Interviewer: Which surface of the target does this nanobody cover?

Designer: A mostly helical face, with an adjoining loop, on the late competence development protein ComFB from Methylococcaceae. All structures and binding effects here are computed, not measured.

Interviewer: The target sequence is: MSNINNYYERLVVDQLWSMAQKSKEPLPQDFIDDVACLALNRLPACYVRSMVDKSSYITDQAYQEMENAVAEAINQAIEQVRLNPRGQRD

The starting nanobody is: QVQLVESGGGLVQAEGSLRLSCLVSGDIDYIYAMGWYRQAPGKQREFVARIYDNGNTTYADSVRGRFTISKDNSKKTLYLQMGSLQPEDTAVYYCRLLTWEIYWGQGTQVTVSS

Backbone model:
Amino acid sequence: MSNINNYYERLVVDQLWSMAQKSKEPLPQDFIDDVACLALNRLPACYVRSMVDKSSYITDQAYQEMENAVAEAINQAIEQVRLNPRGQRD
Amino acid sequence: QVQLVESGGGLVQAEGSLRLSCLVSGDIDYIYAMGWYRQAPGKQREFVARIYDNGNTTYADSVRGRFTISKDNSKKTLYLQMGSLQPEDTAVYYCRLLTWEIYWGQGTQVTVSS
């Protein structure tokens, strides 16, 4: 869907990309992907037709709430992946 | 070995102020953000404030305007300046590093009397 975007997906991917670029050690892509999936599944859907228009309409407070929700979702996802490695998730 | 040590908690009267500190030690990967959380008796741990590596801050609505998060990278210390304290701010306050690893402090008790 070239004209439909998930605003939370963009925020999650951007934050994870930034964290991965600054890590001292390379992280396995499977780990990053697992974290991304688990984080997104903890966040509500937020579909938009334009990322620019959405960013123009949100108040600073609403953006901070979304940013916090993203950070918390990523934290919980990292904990879940770390405490339940792939071979133990069933 | 990574350690987070919170300090600065205590008993204070309503409308009072406290400054919490969290000293970070050990060999740590890059820290993209640092945060304060709190847990009152019988409640789940909740977000209070976060500061990112670029200096941007976010606050829970319940503390916005009363609390200020800051950091001193040279001292590896995270701070929370708490003003206009109310009894509902009573909790154990924890610091946490936001990184690819799981790091929590031991907590410091803040008690606000009416």

Numbering runs sequentially along each chain, with no antibody scheme. Each candidate carries swaps in the binder and is compared with the template, the best design so far. How should E101->I rank?

Designer: Below the template in predicted binding. In CDR3, E101 forms a salt bridge with target R82. Isoleucine has no charge to offer, a likely cause, though the candidate cannot be placed reliably.

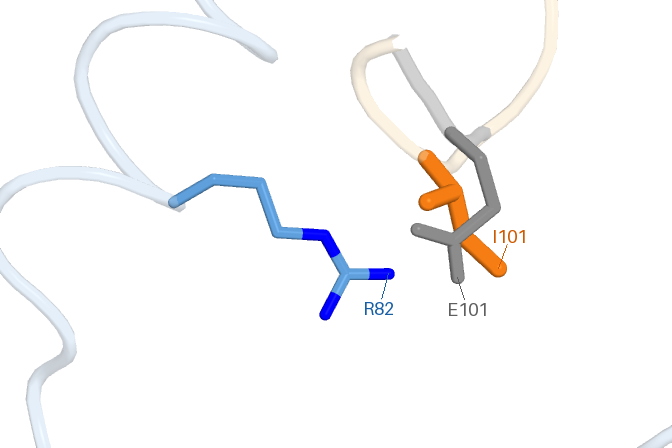
E101->I beside target R82, with the old side chain gray, the new one orange and target residues blue. Each close-up shows one of several predicted models, with close polar atoms joined by dashes; only those that persist from model to model count as bonds in the text.

Interviewer: Is Y52->K/W100->Y predicted to bind more strongly?

Designer: No, it appears to bind more weakly. In CDR2, Y52 rests on target E67, while W100 in CDR3 sits among hydrophobic target residues including L16, M19, L27, F31 and I78. The new arrangement is uncertain, and either swap could be responsible.

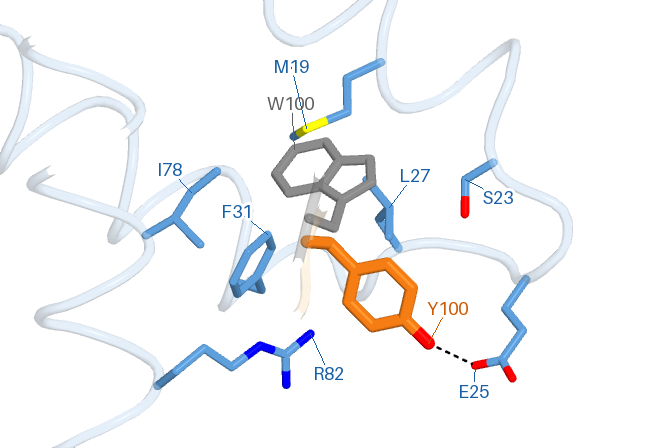
W100->Y among target M19, L27, F31 and I78.

Interviewer: Is binding enhanced by R96->Y/L98->I?

Designer: No, it is predicted to diminish. Both original CDR3 residues touch target N75, and R96 pairs with target E79. Losing that positive charge may matter, but there is no dependable structure, and the swaps cannot be separated.

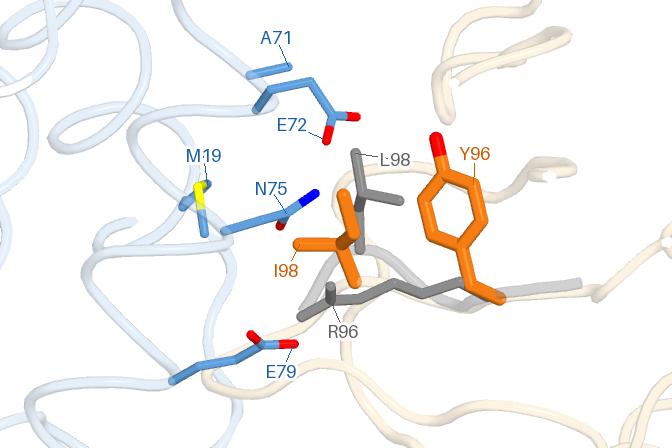
R96->Y/L98->I laid onto the template's pose, near target N75 and E79.

Interviewer: How does N56->Y/E101->D alter the interaction?

Designer: It is greatly enhanced in the prediction, and this becomes the template. In CDR2, N56 has no steady partner, whereas tyrosine lies against target N68 and E72. The shorter D101 keeps the bridge to target R82. Binder Y52 gains contact with target A71 and a hydrogen bond to E72, while framework Y37 and F47 lose their contacts with target E72 and N68. Neither swap can take sole credit.

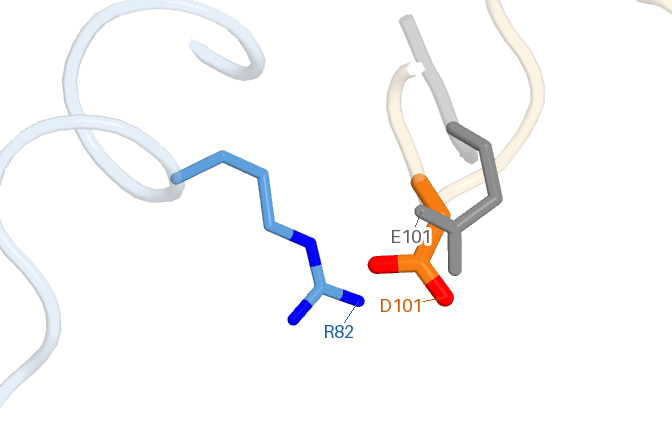
E101->D beside target R82.

Interviewer: Is T58->N enhancing, neutral or detrimental?

Designer: Detrimental to predicted affinity. In CDR2, T58 only grazes target E72, while asparagine rests against it and forms a hydrogen bond. These added contacts do not explain the loss.

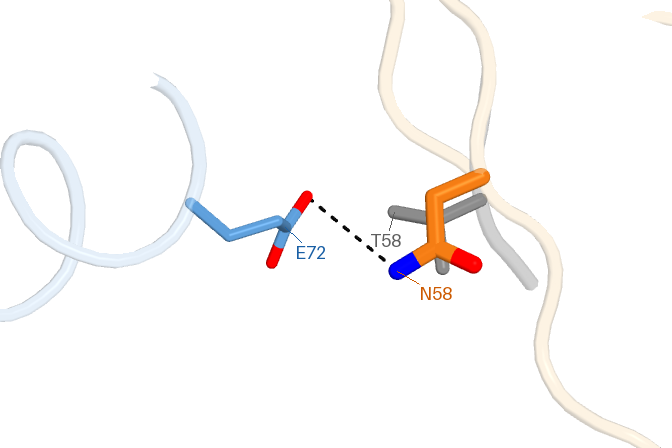
T58->N beside target E72.

Interviewer: What does Y32->F do to the strength of the complex?

Designer: It strengthens the modelled complex and is carried forward. Either ring at this CDR1 position contacts target Q15, M19, A71 and I74. That patch is mostly nonpolar, so dropping the hydroxyl may spare the cost of pulling a polar group out of water.

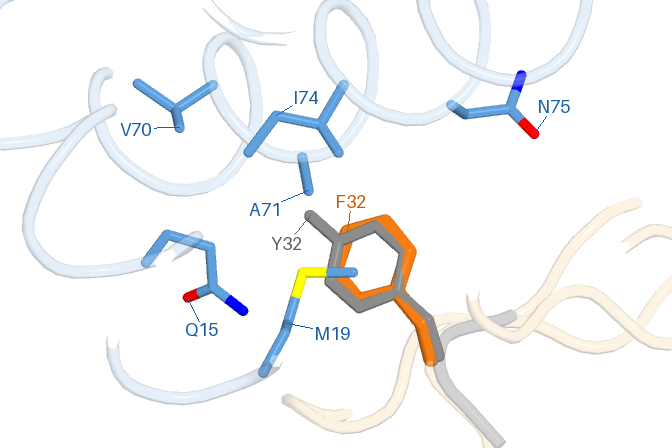
Y32->F among target Q15, M19, A71 and I74.

Interviewer: Where does L98->N rank against the template?

Designer: Below it in predicted binding. Leucine lies against target N75 and I78. Asparagine hydrogen-bonds to N75 but leaves I78, and other contacts shift. The polar bond probably cannot repay the lost hydrophobic packing.

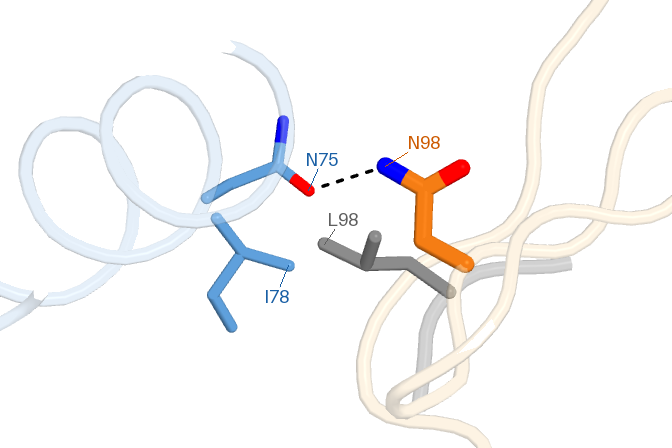
L98->N beside target N75 and I78.

Interviewer: Is R50->K expected to bind more strongly?

Designer: No, it is expected to bind far more weakly. In CDR2, R50 forms a salt bridge with target E72 and leans on N75. Lysine keeps the charge but yields no trustworthy placement, suggesting that arginine's reach or its flat, hydrogen-bonding tip matters.

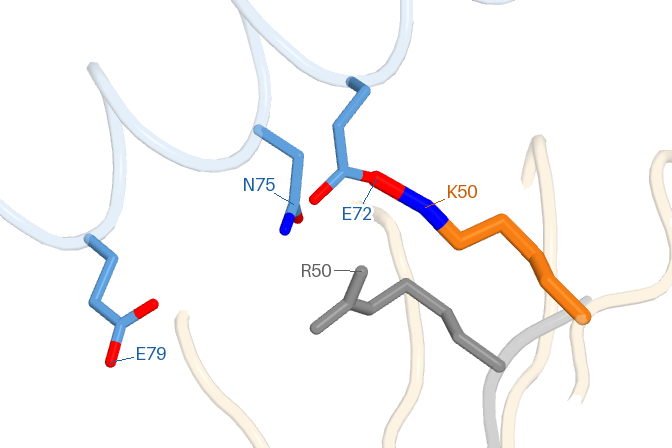
R50->K near target E72, N75 and E79.

Interviewer: Does Y30->F enhance binding?

Designer: Yes, predicted binding improves, and the swap joins the template. This CDR1 ring stays against target M19 and K22, while binder D29 and W100 gain contacts with target S23. Methionine and the carbon stretch of lysine may suit a less polar ring.

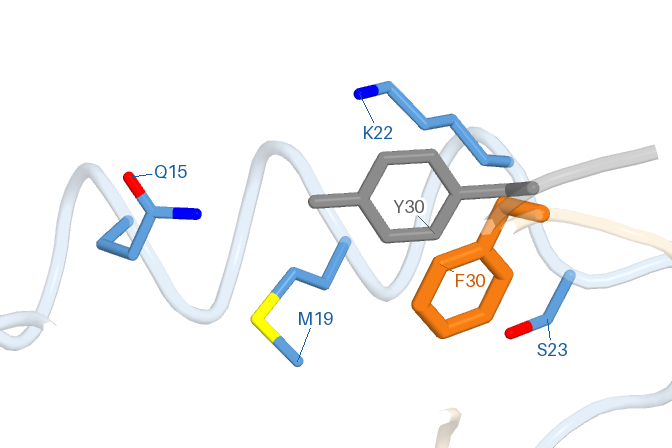
Y30->F near target M19, K22 and S23.

Interviewer: How does T58->N alter the interaction on this template?

Designer: It leaves the computed interaction about the same, so threonine stays. Asparagine again turns a glancing contact with target E72 into a hydrogen bond. Such a bond may merely replace one made with water.

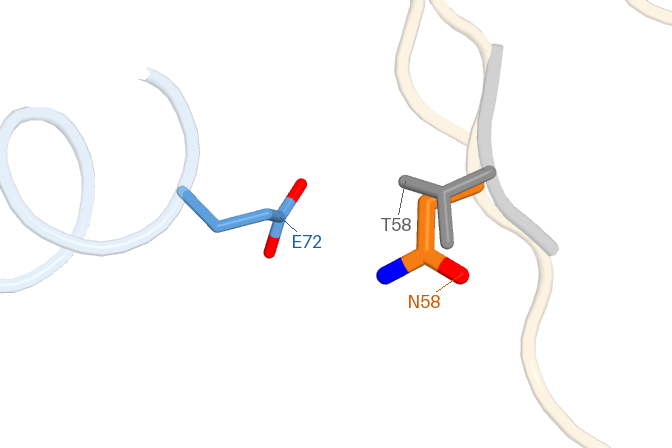
T58->N next to target E72.

Interviewer: How would you classify D101->T?

Designer: Strongly detrimental to predicted affinity. Threonine still touches target R82 but cannot form the salt bridge. Binder I102 also loses target R82, and binder D27 loses its bridge to target K24. Together with the earlier isoleucine result, this suggests that position 101 needs a negative charge.

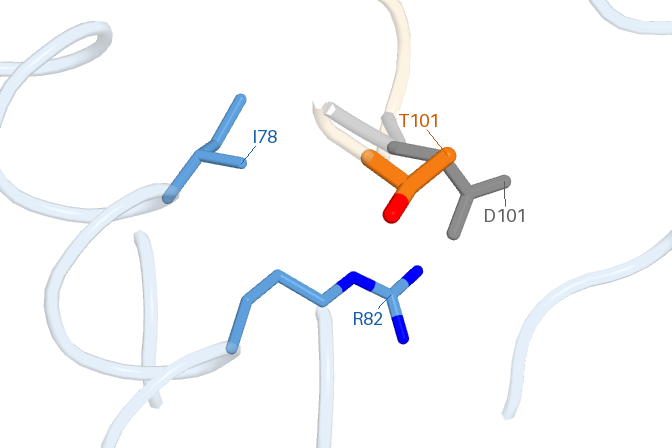
D101->T near target I78 and R82.

Interviewer: What does D27->R/Y56->T do to the complex?

Designer: It weakens it greatly in the prediction, leaving no reliable structure. In CDR1, arginine puts a positive charge where D27 pairs with target K24, and threonine removes the ring covering target N68 and E72. Either could contribute.

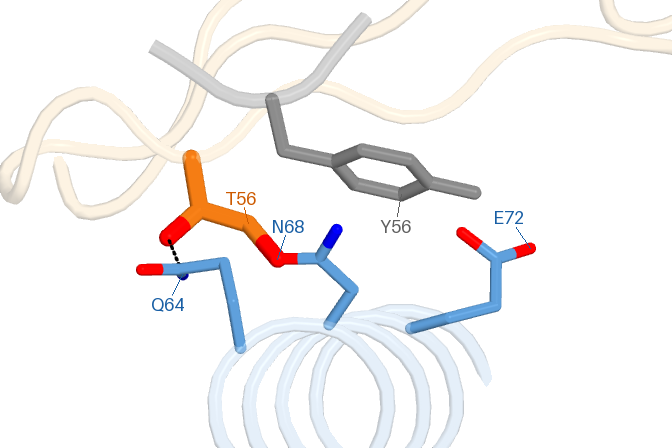
Y56->T near target Q64, N68 and E72.

Interviewer: How should D27->T/I102->S rank?

Designer: Far below the template in predicted binding. It removes both the charge facing target K24 and the hydrophobic CDR3 side chain lying against target E79 and R82. The candidate's placement is unclear, as is each swap's share.

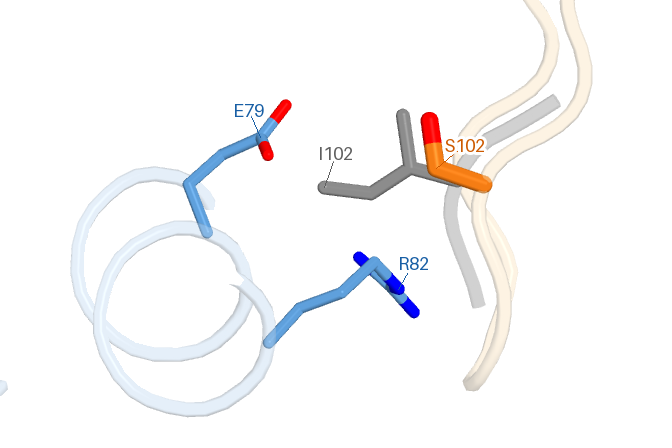
I102->S beside target E79 and R82.

Interviewer: Is W100->Y alone predicted to bind more strongly?

Designer: No, the prediction is far weaker binding. Tryptophan touches target L16, M19, A20, L27, F31 and I78, and hydrogen-bonds to S23. Of those, tyrosine keeps only L27 and F31, although the backbone bond to target R82 survives. The smaller ring seems unable to fill the pocket.

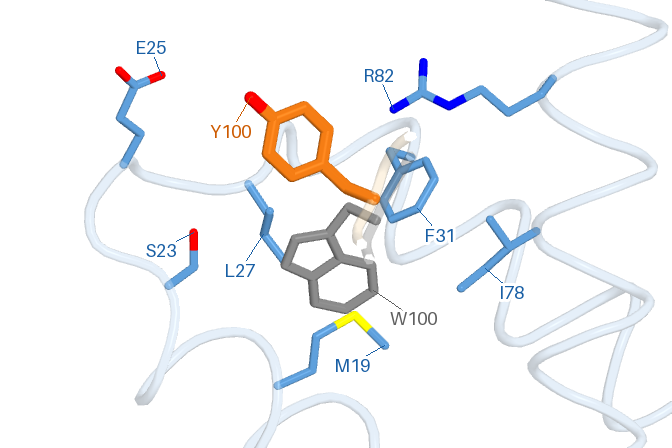
W100->Y among target M19, S23, L27, F31 and I78.

Interviewer: Is binding enhanced by F30->Y/Y56->V?

Designer: No, predicted binding falls sharply. The restored Y30 still meets target M19 and K22, but valine only brushes target Q64 and N68, where Y56 covers N68 and E72. Binder R96 and W100 also lose hydrogen bonds. Reversing the favorable swap at 30 probably costs something, and the missing ring at 56 may add to it.

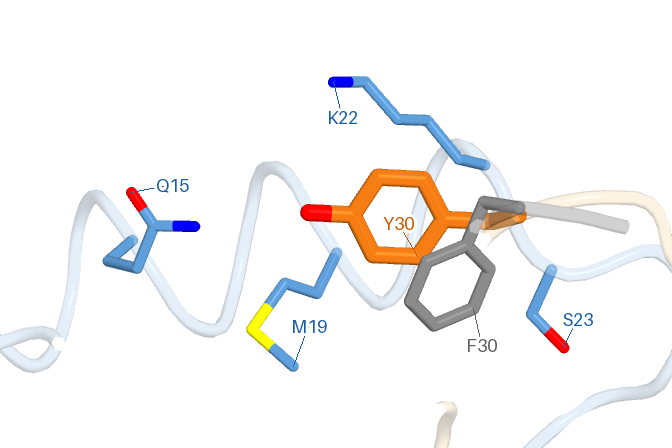
F30->Y near target M19, K22 and S23.

Interviewer: How does R50->E/T99->I alter the interaction?

Designer: It is greatly diminished in the prediction, with no credible placement. Glutamate replaces the arginine paired with target E72, so repulsion is plausible. In CDR3, T99 scarcely reaches target I78, but its swap cannot be ruled out as a cause.

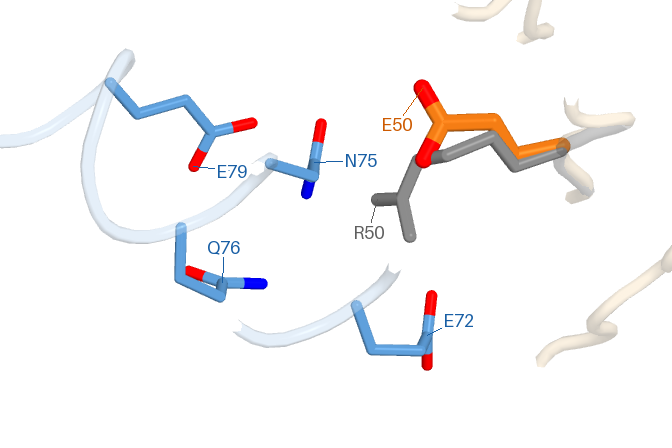
R50->E laid onto the template's pose, near target E72, N75 and E79.

Interviewer: Is Y52->V enhancing, neutral or detrimental?

Designer: Strongly detrimental to computed affinity. Y52 lies across target A71, E72 and N75 and hydrogen-bonds to E72. Valine lacks the hydroxyl and is probably too short to span that stretch, though its own contacts are uncertain.

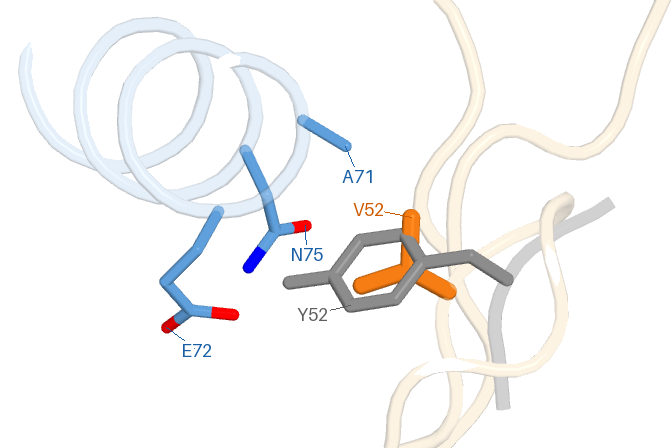
Y52->V near target A71, E72 and N75.

Interviewer: Which design is best overall?

Designer: The one carrying Y30->F/Y32->F/N56->Y/E101->D. It is predicted to bind far better than the start, with moderate confidence in the modelled interface.

Its sequence is: QVQLVESGGGLVQAEGSLRLSCLVSGDIDFIFAMGWYRQAPGKQREFVARIYDNGYTTYADSVRGRFTISKDNSKKTLYLQMGSLQPEDTAVYYCRLLTWDIYWGQGTQVTVSS

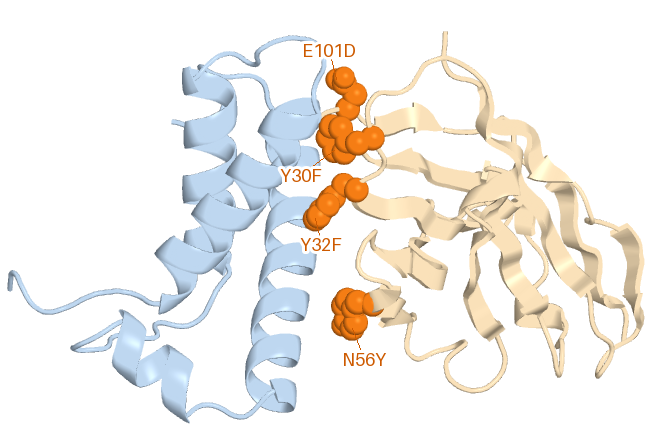
The final complex, with the target pale blue, the binder pale orange and side chains that differ from the start as orange spheres.

Interviewer: What does this target want from a binder?

Designer: The predictions favor tryptophan at binder position 100 to fill the hydrophobic pocket, phenylalanines at 30 and 32 around target M19, and leucine at 98 against target I78. Along the helix bearing target E72, they favor arginine at binder position 50 and tyrosine at 52, with an acid at 101 facing target R82. Binder D27, Y56, R96 and I102 also look useful, although they are only changed in paired swaps.

The predictions argue against shrinking the aromatic side chains, removing or reversing paired charges, treating lysine as equal to arginine, or giving up hydrophobic packing for a hydrogen bond.